Single-residue edits to a minibinder against a Castellaniella DUF192 protein

The target is a DUF192 domain-containing protein from Castellaniella, and the sequence used may represent a single domain of it. The binding site consists of short stretches of strand and their adjoining loops.

Target sequence: MRLYCARSFAARLLGLRLWPDWGARPRGLLLPGCRAVHTLGLAQPVDLVFLDAAGRVVRVLPRVDPGRCVLCRRARAVVELPAGYCARRDWRAQVEAAWLGRKIVV

Starting minibinder, 63 residues: MPTFDEMAARFPSREEAVRYYSQLAKEYGIILDAESLDDAAIILRENFGAIMAMIEKKRREQQ

Folding the sequences together gives this model.
Amino acid sequence: MRLYCARSFAARLLGLRLWPDWGARPRGLLLPGCRAVHTLGLAQPVDLVFLDAAGRVVRVLPRVDPGRCVLCRRARAVVELPAGYCARRDWRAQVEAAWLGRKIVV
Amino acid sequence: MPTFDEMAARFPSREEAVRYYSQLAKEYGIILDAESLDDAAIILRENFGAIMAMIEKKRREQQ
């Protein structure tokens, strides 16, 4: 699992289009500094993972439909994942490890 | 695009601004998953540009 950090509005939009299928190394979009996230403009559901300031998972919302805005007050970042990623047996450990190796998307 | 805080300053109170924009979003099929006005305010502050851009897109599609 690899996380790409979105730092601009354009990077967030491109991130929605840059996600590959589940190939050899699934990718996710990291939205730093967020407690609230939206699924506006998406073509299909996503899994949403909420992280605290240390990058630990504090909430999971699987298969969130497009057109939603959601909040987790404890969160300090949000991860958008392909729908179904959080059904993998090791998803939590993979997301938390990927948070440490996250890349910036411009 | 103005921030939510900038637009809310034009209302008699922040609560009225939150009610207005929450109702406006709902009219365009945008669901704010909020249990209180305080939660709705946080959602609006963090997502205002995306919400208003989607509302504008939907308005153009209705014409």

On the target, A36, V37, H38, C69, V70 and L71 lie in strands, while R35, L40, G41, G67, R68 and R73 lie in loops. The binder meets this surface with a loop and its third helix. All structures and outcomes here are computed predictions, with no binding measurements behind them. Each design makes one edit to the current lead, the best design so far, which at first is the starting binder.

Design 1. L32K replaces a binder loop leucine that rests against target C69. The binder carrying this edit is predicted to bind far more weakly than the current lead. No reliable bound arrangement emerges, so the new contacts are unknown, but burying a charge in a nonpolar contact is a plausible cost.

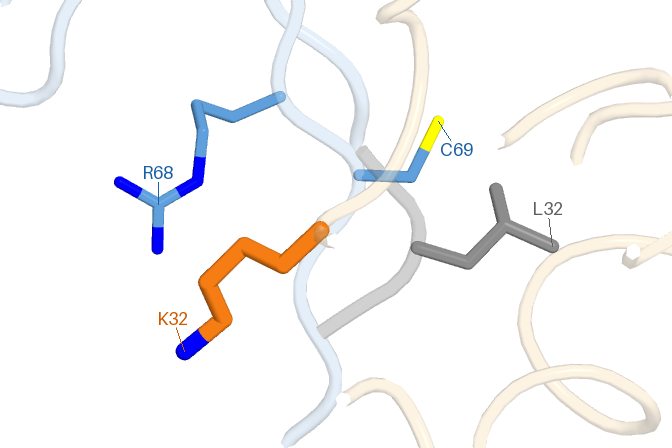
L32K overlaid on the earlier design's pose near target R68 and C69, with the old side chain gray, the new one orange and target residues blue. In every panel, a dashed line is a polar contact in that particular model; the description keeps to bonds found in a majority of the models.

Design 2. A50T enlarges a helix 3 alanine that lies against target H38. The variant gives a large loss in predicted affinity. The binder can no longer be placed with confidence, possibly because a β-branched side chain crowds H38 or sits poorly in the helix.

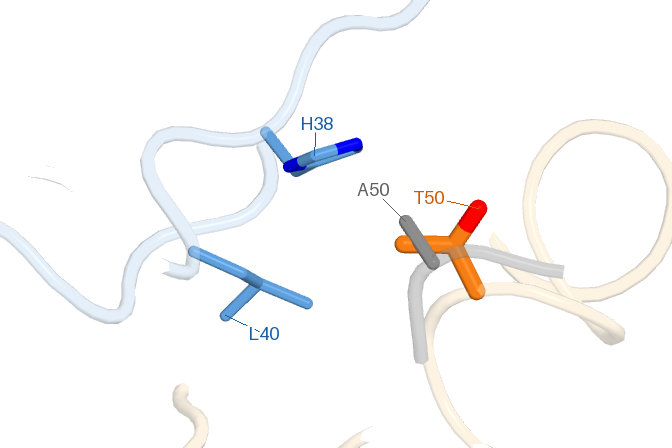
A50T with target H38 and L40.

Design 3. I30L alters a binder loop residue in contact with target L40. Were the binder to take on this edit, weaker binding would be expected. Leucine still meets L40, so the contacts alone do not explain the loss.

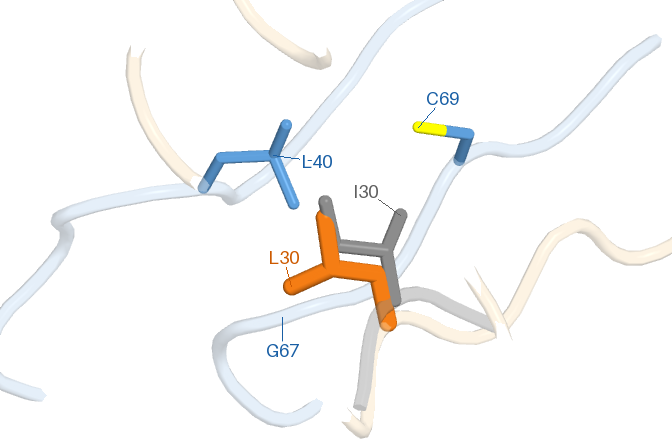
I30L with target L40, G67 and C69.

Design 4. D33G removes a binder loop side chain that forms a salt bridge with target R68; the residue also touches target V70 and makes a backbone hydrogen bond with C69. Modelled target engagement is comparable to that of the current lead, which stays in place. Glycine retains only the backbone bond, suggesting that the side-chain contacts bring little net benefit.

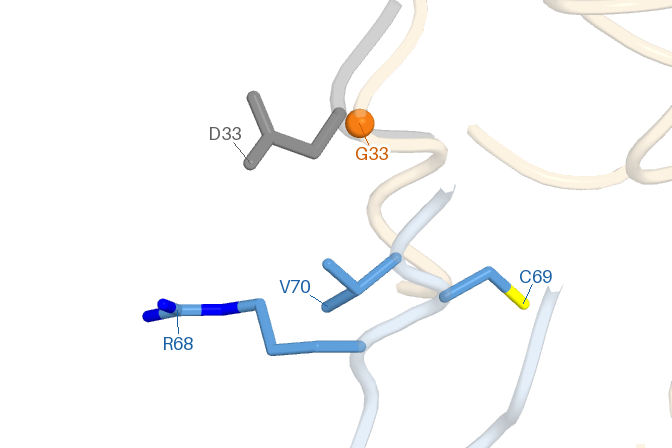
D33G with target R68, C69 and V70.

Design 5. I51L changes a helix 3 residue that sits against target C69. This binder underperforms the current lead in predicted binding. Leucine contacts target L40 instead, and the shift probably leaves C69 less well covered.

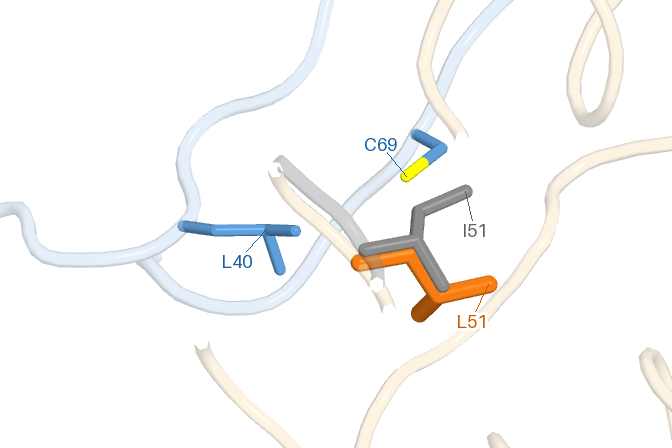
I51L with target L40 and C69.

Design 6. I31T edits a binder loop residue that lies along target R68 and pairs its backbone with G67 and C69. The variant gives a gain in predicted affinity and becomes the current lead. Threonine keeps the same contacts, leaving the cause open; a smaller, polar side chain may be better suited to the charged arginine nearby.

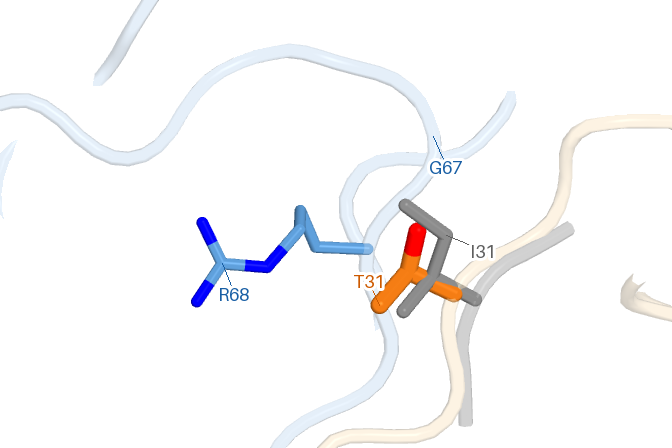
I31T with target G67 and R68.

Design 7. A53S adds a hydroxyl at a helix 3 position with no persistent target contact. Adopting it would leave predicted binding about the same, and it is not kept. Serine also makes no lasting contact, consistent with a position outside the interface.

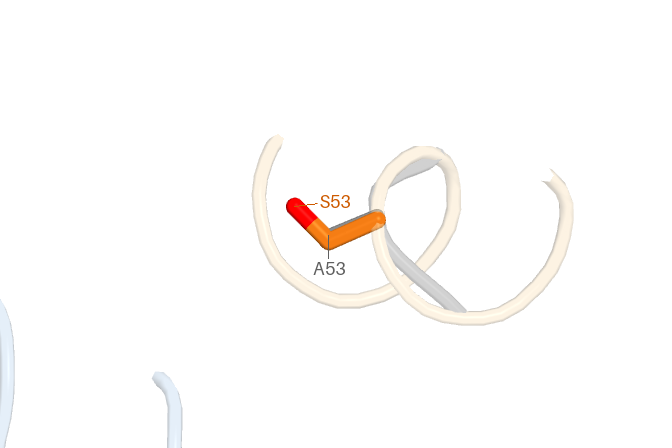
A53S, with no target residue close enough to be drawn.

Design 8. S36T adds a methyl group to a binder loop residue that only grazes target R73. Computed engagement is similar to that of the current lead, so serine stays. Threonine is equally peripheral, which probably explains the tolerance.

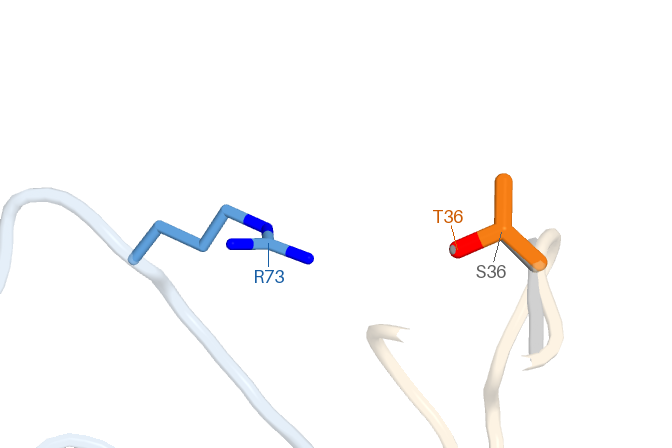
S36T with target R73.

Design 9. M54F replaces the helix 3 methionine that contacts target L40. This binder outperforms the current lead in predicted binding, and F54 is carried forward with T31. The partner is still L40, but a broad, rigid ring may cover the leucine better than a flexible methionine does.

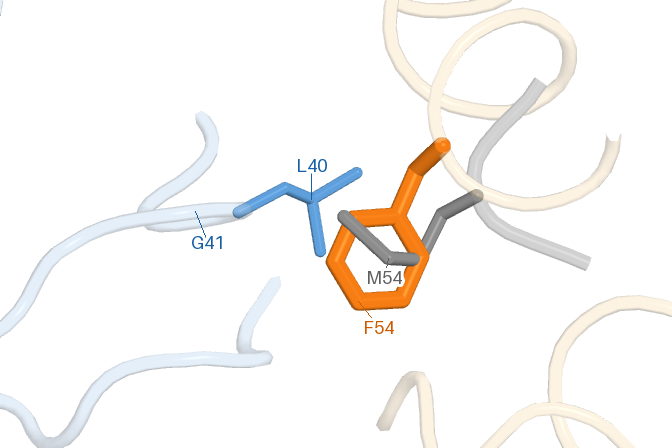
M54F with target L40 and G41.

Design 10. E46D shortens a helix 3 glutamate that lies against target C34, R35 and A36, forms a salt bridge with R35 and hydrogen-bonds to the backbone of R35 and A36. The result is a loss in predicted affinity. Aspartate merely brushes R35 and A36, so the same charge on a shorter side chain apparently cannot reach its partners.

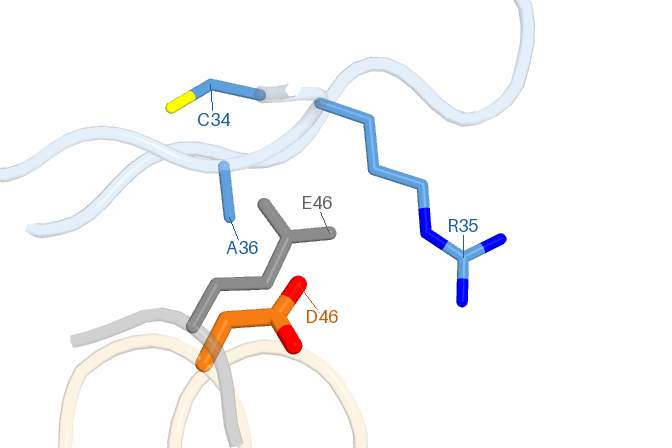
E46D with target C34, R35 and A36.

Design 11. D33W puts a large aromatic group in place of the binder loop aspartate that engages target R68, C69 and V70. Were the binder to adopt it, binding would be predicted to weaken. Tryptophan keeps the C69 backbone bond and V70 contact, but the R68 salt bridge disappears, as does the hydrogen bond from binder E46 to the target R35 backbone. Since glycine gives up the same salt bridge without evident cost, bulk is the likelier problem.

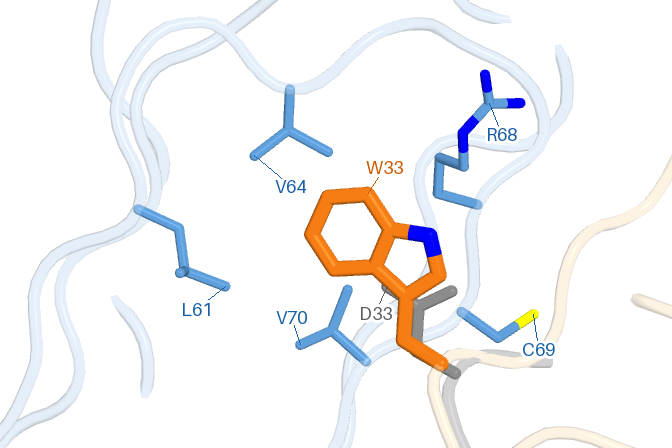
D33W with target L61, V64, R68, C69 and V70.

Design 12. G29V adds a side chain at a binder loop position that skims target G67. Predicted engagement is comparable to that of the current lead, which keeps its glycine. Valine makes only the same marginal contact and seems to add no useful packing.

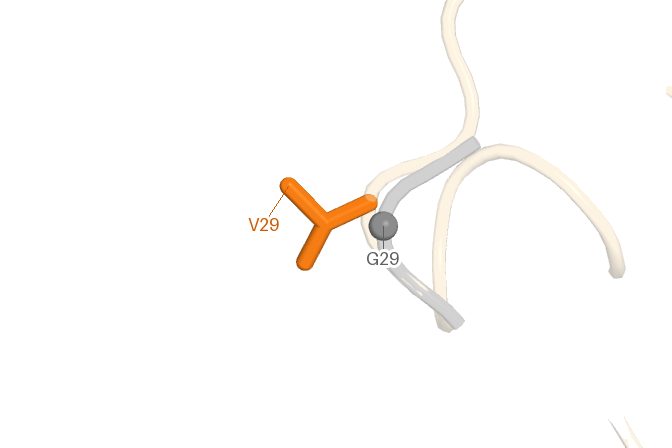
G29V, with no target residue near enough to be drawn.

Design 13. F54I exchanges the helix 3 ring resting on target L40 for a branched aliphatic group. This binder falls far below the current lead in predicted binding. Isoleucine still touches L40, so hydrophobic contact alone appears insufficient. Both methionine and phenylalanine reach farther and lack a β-branch, which may let them fit better.

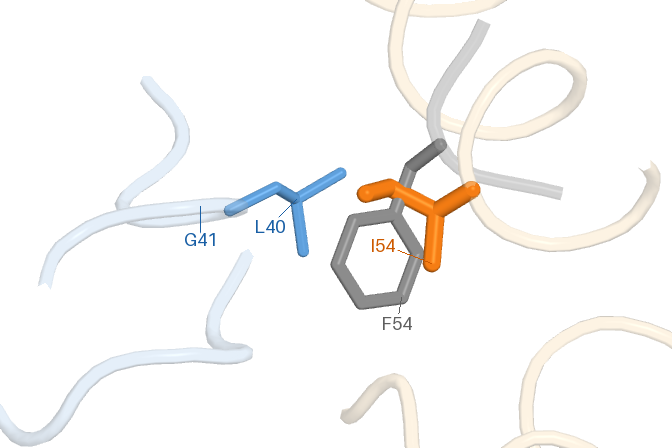
F54I with target L40 and G41.

Design 14. I43V trims a helix 3 residue nestled against target C69 and L71. The variant loses predicted affinity. Valine keeps both partners, but with one carbon fewer it probably fills the space less completely.

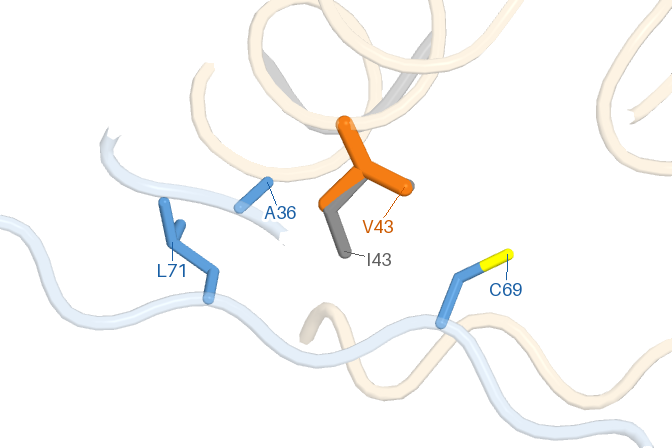
I43V with target A36, C69 and L71.

Design 15. A50S adds a hydroxyl to the helix 3 alanine beside target H38. With this edit, binding would be expected to stay about the same, and alanine is retained. Serine keeps the H38 contact and adds a hydrogen bond to it, while binder E46 loses its bond to the target R35 backbone. Tolerance of serine suggests that threonine's extra methyl, rather than its hydroxyl, causes the loss in design 2.

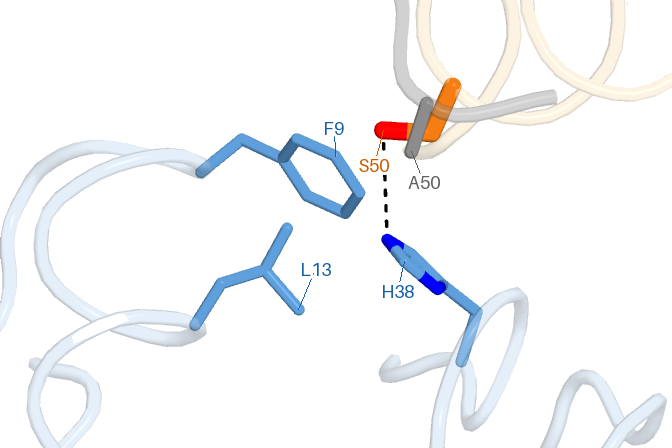
A50S with target F9, L13 and H38.

Design 16. N47L replaces a polar helix 3 residue that touches target H38. Modelled engagement improves, and this design becomes the current lead. Leucine contacts target A36, V37, H38 and C69; elsewhere, binder D33 gains packing against target R68, and binder E46 loses its bond to the target R35 backbone. Wider nonpolar coverage of the strands is the likely source of the gain.

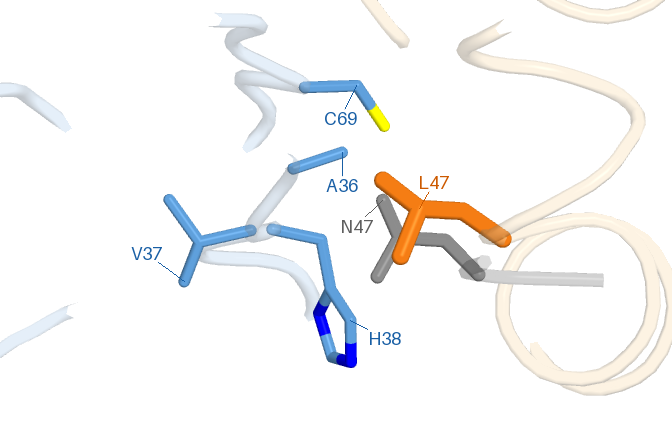
N47L with target A36, V37, H38 and C69.

The best design overall is design 16, which combines I31T, N47L and M54F. It is predicted to bind far better than the starting binder, and its interface is modelled with confidence.

Final sequence: MPTFDEMAARFPSREEAVRYYSQLAKEYGITLDAESLDDAAIILRELFGAIMAFIEKKRREQQ

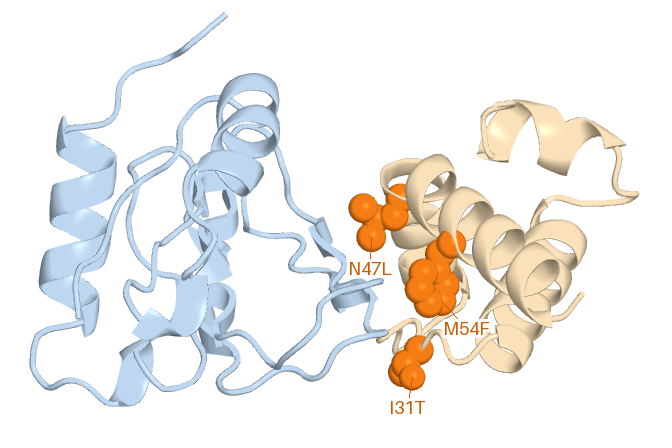
The final complex, with the target pale blue, the binder pale orange and the side chains from I31T, N47L and M54F as orange spheres.

The predictions favor a binder whose loop pairs with the backbone of target G67 and C69 through positions 31 and 33. Threonine is preferred to isoleucine at binder position 31, flanked by nonpolar I30 and L32 against target L40 and C69. Binder position 33 accepts aspartate or glycine, and the edits tried at peripheral positions 29, 36 and 53 make little difference.

On helix 3, the predictions favor closely fitted hydrophobic side chains: I43 against target C69 and L71, L47 across the strands, I51 against C69, and aromatic F54 on L40. Binder position 46 needs the reach of glutamate to pair with target R35, and position 50 should stay as small as alanine or serine beside target H38. Binder D39 and I42 also contact the target but are untested. The changes to avoid in the binder are lysine at 32, tryptophan at 33, β-branching at 50 or 54, shorter side chains at 43 or 46, and even the conservative exchange of isoleucine for leucine at 30 or 51.